The starting design is an antibody Fv set against a DUF4183 domain-containing protein from Bacillales, which it meets mainly through its heavy-chain loops.

Target: MALKIMKLAVFATTNVTANPVVSTFFYENAAQVVGAGTITIPVESFWTDTGANASTLPALTTNNSFFNVFINGIQQMGNLLAYTPGDTGTGQLVVTVPEGSTVEAGVPIVLSVTNYTPAAATDILT

Starting design: VH: EVQLVESGGGLVQPGGSLRLSCAASGYDFSGYSSNWVRQAPGKGLEWVGDITPGNDEINYNQNFKDRFTISRDKSKNTAYLQMNSLRAEDTAVYYCARAFPKGRGGFIIDYWGQGTLVTVSS VL: DIQMTQSPSSLSASVGDRVTITCRASESISDDGHNYLNWFQQKPGKAPKLLIYSASRLQSGVPSRFSGSGSGTDFTLTISSLQPEDFATYYCHQNYDTIQAFGQGTKVEIK

Modelled complex:
Amino acid sequence: MALKIMKLAVFATTNVTANPVVSTFFYENAAQVVGAGTITIPVESFWTDTGANASTLPALTTNNSFFNVFINGIQQMGNLLAYTPGDTGTGQLVVTVPEGSTVEAGVPIVLSVTNYTPAAATDILT
Amino acid sequence: EVQLVESGGGLVQPGGSLRLSCAASGYDFSGYSSNWVRQAPGKGLEWVGDITPGNDEINYNQNFKDRFTISRDKSKNTAYLQMNSLRAEDTAVYYCARAFPKGRGGFIIDYWGQGTLVTVSS
Amino acid sequence: DIQMTQSPSSLSASVGDRVTITCRASESISDDGHNYLNWFQQKPGKAPKLLIYSASRLQSGVPSRFSGSGSGTDFTLTISSLQPEDFATYYCHQNYDTIQAFGQGTKVEIK
């Protein structure tokens, strides 16, 4: 007598949502920095995209986030950037200005932070 | 909480020297300017100078440039005012103050210490 | 150097009065529509306190009865309804030049 094993017919449908949240921060450089040097921007020195004073740099969602920094419209390499999330007194952005470079007073610096909270819902039909 | 605590004031003879300290807490010192402002008894405020973030550029009121030196130590979160060749007219309360960078508004002084009294007399 | 002159040097007013203090810079302290003029309040025996920055922007925690206006060389601090706690000396300040300066102060006394 041979044993017969019945395979279960399983059908799955998965709905995925990315759920992005973008926070944009605007700053005009207050003082010329001639490289080698740094520009440190406390969170309260930024404006939000509505023109209000910023009070919090958001935490970066683990493995589901990125940030970009633009100086005078030019995206900056990540190795020149240090992002510290937090409220007033803690949150800041540090931009390294390499030797041979200068960032003038009044130059716009834009920080864009993107966080995702992905979700998946799976329905199984048998 | 932001706090600035001046120290090092006291009585000194004319021609003497003092170093004032300003210990900062509750914020990252390196993102802000540090200012020294003095007030002689019964008189108004007189800006002494500042040190700004980035290249640590130091600016002085012309009246003090040859006698006073501003510095800071980011590792100790402390600013300093070295005063040399002191005169009787240097008798004042010396304040330290921080200023935050606000782009086109420049550096805006927003917090002050309580001040330390320097008295220059024989 | 940019000199800052306040007027009046002192004034007496009653609680509830509207008070106006003026500040004049020896040269323009405005650039690109931005004003480098700040106002501070100092009570006897205390450190100064920021009231208004950039001529007209109210610092957090400052009562709305305080307001600032002006541009170029002429600036005004207004207290719309004077309160007993507003008895103090008021200073204007310019941060336009790398060499900063305060006005001589205006003492506000209760009549």

HC and LC mark the binder's heavy and light chains, each numbered sequentially. HC Tyr32 and Arg98 converge on target Glu44, while HC Pro101 and Lys102 lie against target Ser45 and its neighbours. All structures and binding outcomes here are computed, and none has been measured.

## Candidate 1

Problem: If the starting design acquires HC lysine 102 to threonine, which way does binding move?

Solution: Downward, by prediction. This CDR-H3 lysine hydrogen-bonds to target Asn53 and the Glu44 backbone, and rests against Ser45 and Trp47. Threonine, probably too short, only grazes target Tyr27. LC Arg57 picks up target Asn53, but HC Arg98 loses its salt bridge to Glu44.

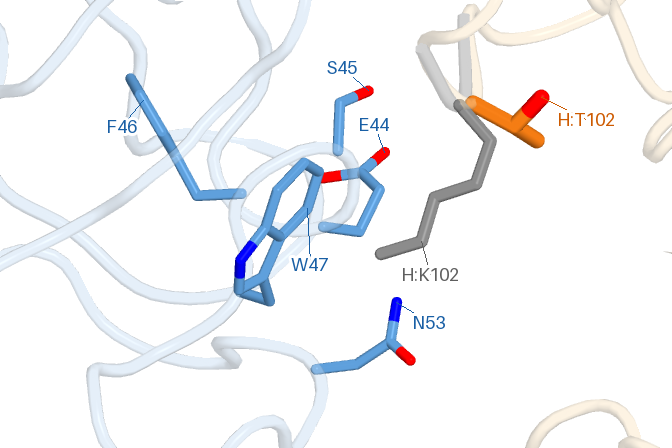
HC lysine 102 to threonine near target Glu44, Trp47 and Asn53, with the old side chain gray, the new orange and the target blue. In every panel, a dashed line is a polar contact in that particular model; the description keeps to bonds found in a majority of the models.

## Candidate 2

Problem: Are HC lysine 102 to arginine, glycine 103 to proline and phenylalanine 107 to aspartate harmful or helpful together?

Solution: Very harmful, the prediction says. No reliable pose emerges. Proline restricts the CDR-H3 backbone, and aspartate puts charge where phenylalanine met target Ala30 and Ala31, but neither these nor the arginine can be singled out.

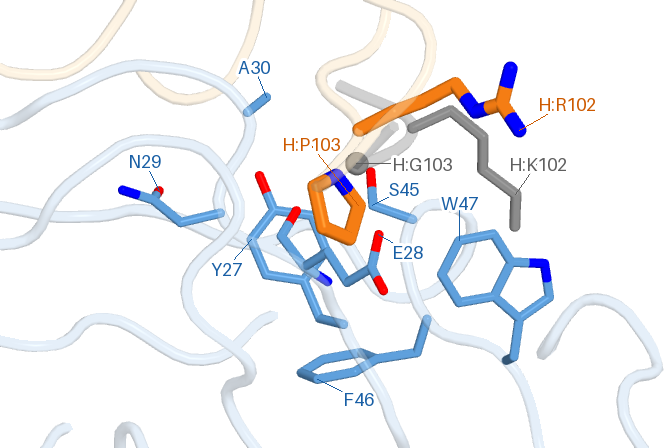
HC lysine 102 to arginine and glycine 103 to proline, overlaid on the earlier pose near target Tyr27 and Trp47.

## Candidate 3

Problem: Is the binder improved by HC glycine 54 to serine, proline 101 to serine and glycine 103 to valine?

Solution: It appears not; predicted binding worsens sharply. The complex cannot be placed with confidence. HC Pro101 had nestled against target Tyr27 and Pro42, while both glycines only skimmed the surface. Altered loop shape is one possible cause.

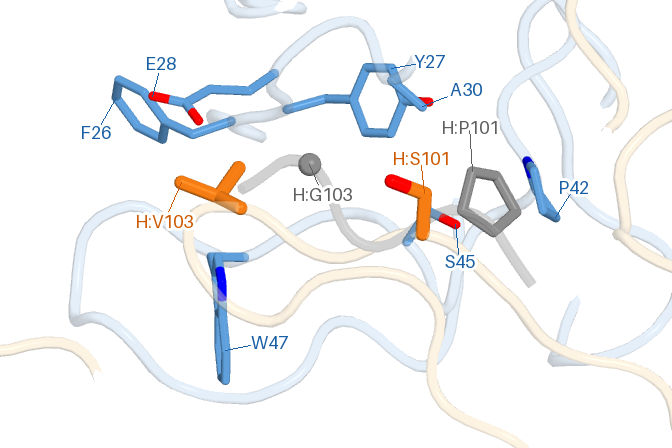
HC proline 101 to serine and glycine 103 to valine near target Tyr27, Pro42 and Ser45.

## Candidate 4

Problem: What verdict would you give HC lysine 102 to glutamate with phenylalanine 107 to asparagine?

Solution: Strongly unfavourable; modelled binding plunges. The pose is again uncertain. Glutamate cannot donate lysine's hydrogen bond to the target Glu44 backbone, and asparagine replaces a hydrophobic contact with a polar group. Either could matter.

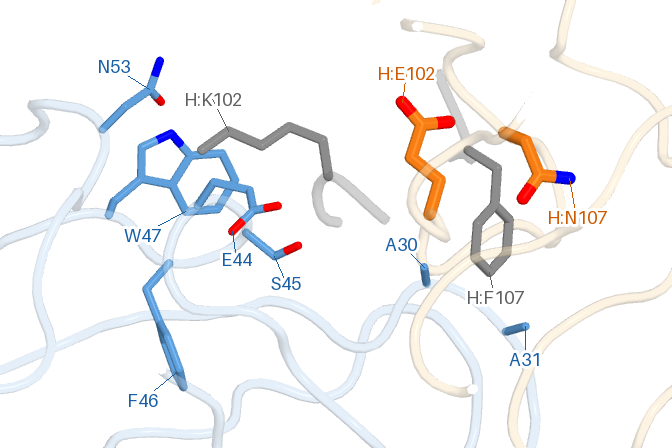
HC lysine 102 to glutamate and phenylalanine 107 to asparagine, overlaid on the earlier pose near target Ala30, Glu44 and Trp47.

## Candidate 5

Problem: After HC glycine 31 to glutamate, how well does the binder bind?

Solution: Much less well, by prediction. This CDR-H1 glycine sits lightly against target Thr40 and Pro42, and the mutant has no dependable pose. There may be no room for a long, charged side chain.

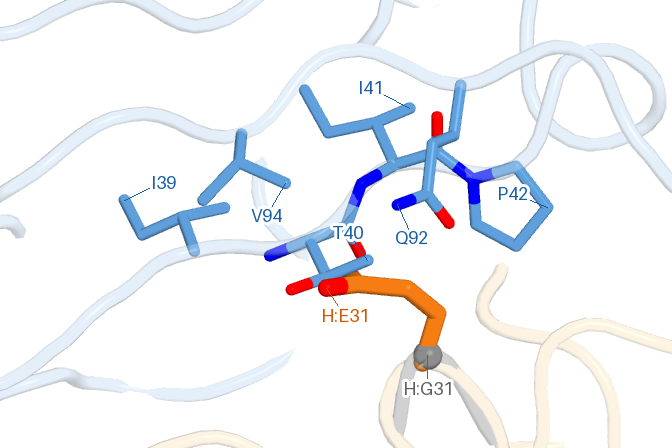
HC glycine 31 to glutamate, overlaid on the earlier pose near target Thr40 and Pro42.

## Candidate 6

Problem: How does HC glycine 54 to aspartate affect complex formation?

Solution: Complex formation is predicted to be favoured. Glycine in CDR-H2 hardly reached the target. Aspartate fits against target Thr38 and Ile39 and hydrogen-bonds to the Thr40 backbone, as a short carboxylate is well suited to do. This seems to outweigh lost packing by HC Pro101 and Phe107. The candidate becomes the running best.

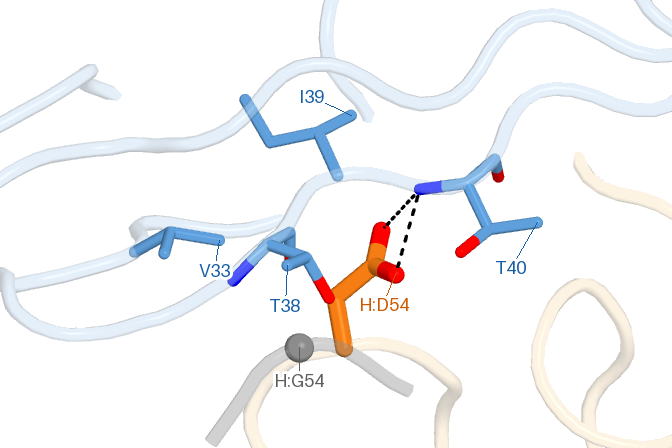
HC glycine 54 to aspartate beside target Thr38, Ile39 and Thr40.

## Candidate 7

Problem: If the running best acquires HC aspartate 28 to threonine and proline 53 to glutamate, where does binding go?

Solution: Steeply downward, by prediction. No trustworthy pose remains. HC Asp28 had hydrogen-bonded to target Gln92. HC Pro53 had no steady contact but may brace CDR-H2. This pair cannot separate the two effects.

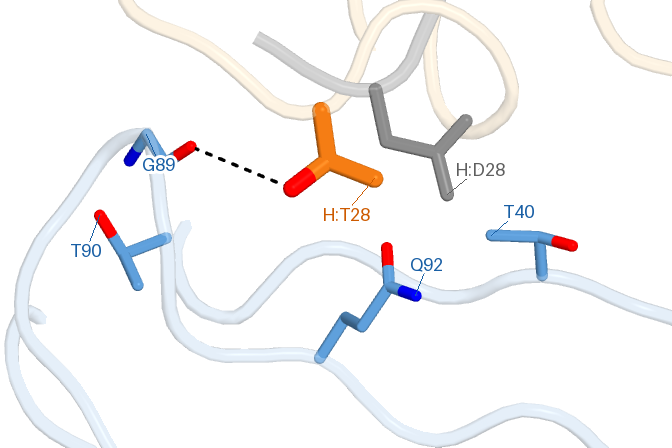
HC aspartate 28 to threonine near target Gly89 and Gln92.

## Candidate 8

Problem: Is HC aspartate 28 to threonine, with LC tyrosine 53 to leucine and arginine 57 to proline, harmful or helpful?

Solution: Helpful, the modelling suggests. Threonine keeps the hydrogen bond to target Gln92. The LC framework tyrosine's bond to target Asn53 disappears, and both new LC residues merely brush that asparagine. The contacts do not explain the gain, though threonine's tolerance here casts suspicion on HC Glu53 in candidate 7. All three mutations carry forward.

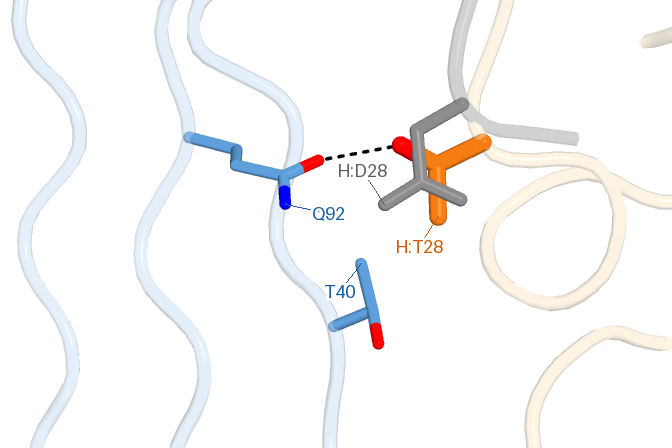
HC aspartate 28 to threonine near target Thr40 and Gln92.

## Candidate 9

Problem: Is the binder improved by HC tyrosine 32 to phenylalanine, HC aspartate 110 to asparagine and LC leucine 53 to isoleucine?

Solution: It appears not; predicted binding worsens. Phenylalanine still touches target Pro42 but lacks the hydroxyl that bonded to Glu44. Asparagine removes a like charge near that glutamate, and isoleucine settles against target Asn53, yet these apparently do not compensate.

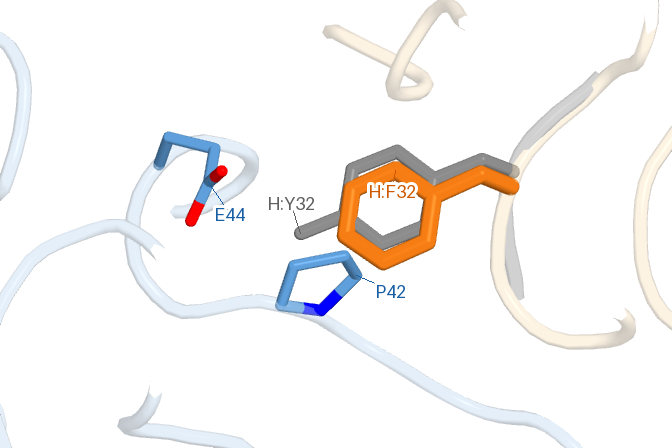
HC tyrosine 32 to phenylalanine beside target Pro42 and Glu44.

## Candidate 10

Problem: What is the verdict on HC aspartate 54 to glycine with glycine 105 to tyrosine?

Solution: Strongly unfavourable; computed binding falls far. Glycine gives up the hold on target Ile39 and Thr40, tyrosine finds no steady partner in place of target Ala30, and the HC Arg98 salt bridge disappears. Undoing candidate 6 probably contributes, though tyrosine may too.

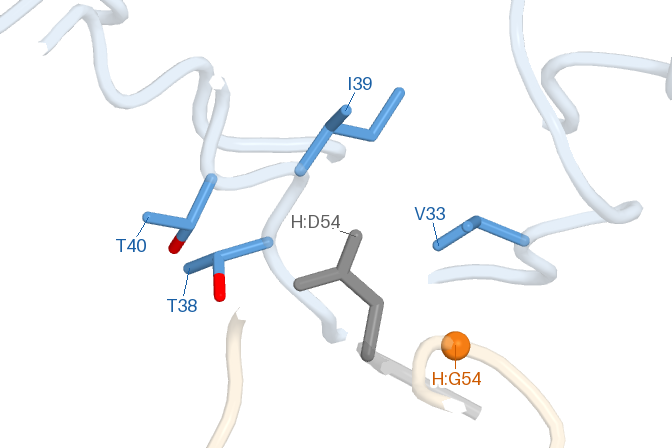
HC aspartate 54 to glycine near target Thr38, Ile39 and Thr40.

## Candidate 11

Problem: After HC tyrosine 32 to phenylalanine alone, how well does the binder bind?

Solution: Far less well, by prediction. The ring still lies against target Pro42 and Glu44, so the missing hydrogen bond to Glu44 is the likely cause. The other mutations in candidate 9 may have cushioned this loss.

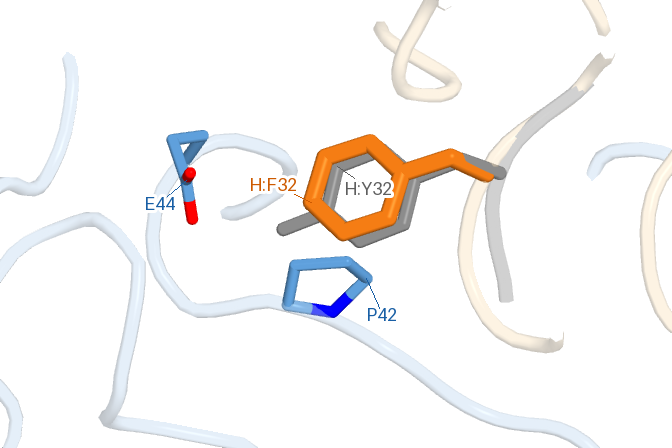
HC tyrosine 32 to phenylalanine with target Pro42 and Glu44.

## Candidate 12

Problem: What does HC phenylalanine 100 to arginine do to complex formation?

Solution: Complex formation is predicted to be strongly disfavoured. Arginine keeps contact with target Glu44 and bonds to its backbone, but forms no salt bridge. HC Arg104 loses a backbone bond to target Glu28, and LC His34 leaves target Trp47. The aromatic ring may help organise CDR-H3.

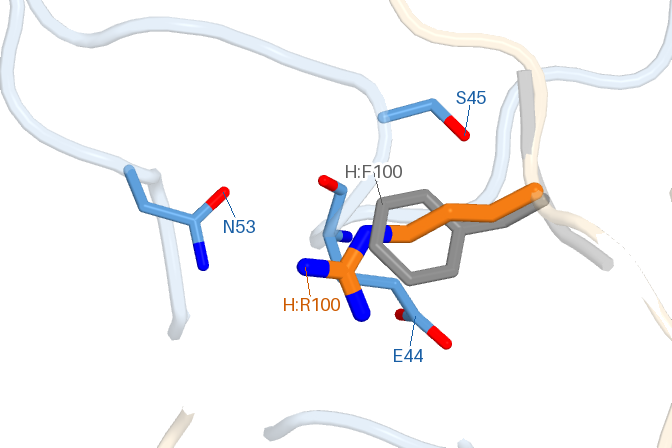
HC phenylalanine 100 to arginine near target Glu44 and Ser45.

## Candidate 13

Problem: If the running best acquires HC glutamate 57 to lysine and phenylalanine 107 to isoleucine, which way does binding move?

Solution: Upward, by prediction. Neither new residue steadily touches the target, and phenylalanine's contact with target Ala30 goes. Instead CDR-H1 engages target Gly89: HC Tyr27 leans on it, and HC Thr28 trades target Gln92 for bonds to the Gly89 backbone. The benefit looks indirect, and both mutations are kept.

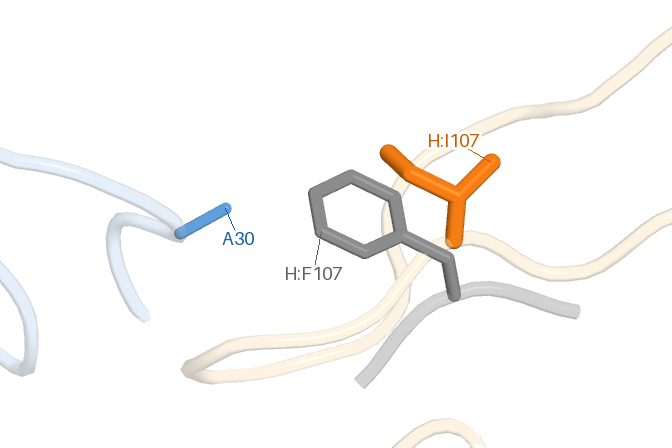
HC phenylalanine 107 to isoleucine near target Ala30.

## Candidate 14

Problem: Are HC proline 53 to glutamate, HC isoleucine 58 to threonine and LC histidine 34 to arginine harmful or helpful?

Solution: Harmful, according to the prediction. Glutamate rests on target Thr40, as proline now did, while threonine has no steady contact and arginine skims target Trp47. HC Asp54 loses its hold on target Thr38 and Ile39, perhaps because the neighbouring proline positioned it.

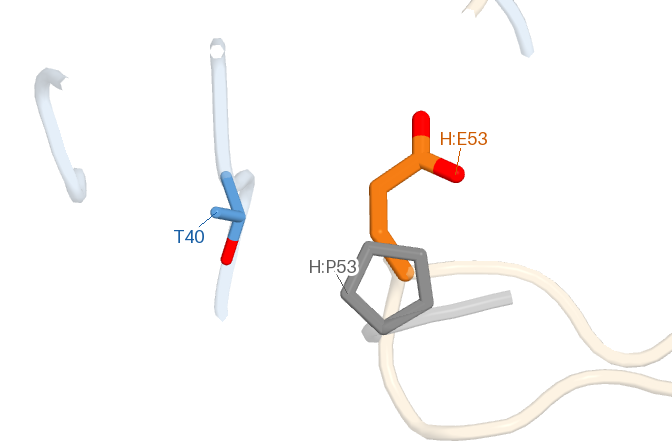
HC proline 53 to glutamate beside target Thr40.

## What the target wants

Candidate 13 is the overall best, with a confidently modelled interface and much better predicted binding than the start.

Final design: VH: EVQLVESGGGLVQPGGSLRLSCAASGYTFSGYSSNWVRQAPGKGLEWVGDITPDNDKINYNQNFKDRFTISRDKSKNTAYLQMNSLRAEDTAVYYCARAFPKGRGGIIIDYWGQGTLVTVSS VL: DIQMTQSPSSLSASVGDRVTITCRASESISDDGHNYLNWFQQKPGKAPKLLILSASPLQSGVPSRFSGSGSGTDFTLTISSLQPEDFATYYCHQNYDTIQAFGQGTKVEIK

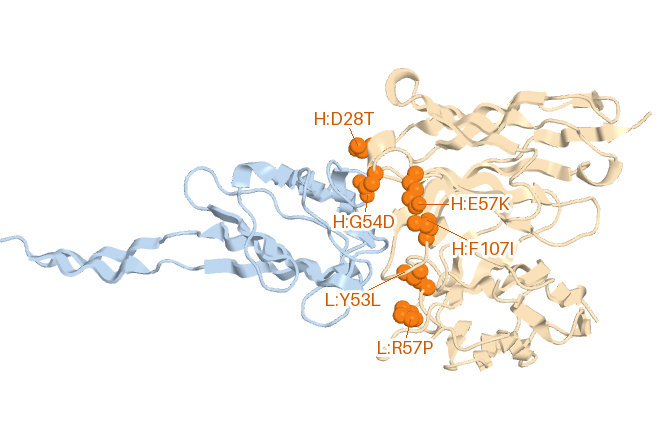
The final complex, with the target pale blue, the binder pale orange and side chains that differ from the start as orange spheres.

The predictions favour surrounding target Glu44 with HC Tyr32's hydroxyl, Arg98's positive charge and Phe100's ring. They favour a long hydrogen-bond donor, lysine, at HC 102, reaching across target Ser45 and Trp47 to Asn53. They also favour aspartate at HC 54 against target Thr38 to Thr40. Less directly, they support proline at HC 53 and 101, and threonine at HC 28 facing the target Gly89 backbone.

They disfavour phenylalanine at HC 32, glutamate at HC 31, arginine at HC 100 and threonine at HC 102. Replacing HC Gly103 or Gly105, or making HC 107 polar, also looks risky, although those mutations were only tried in combinations.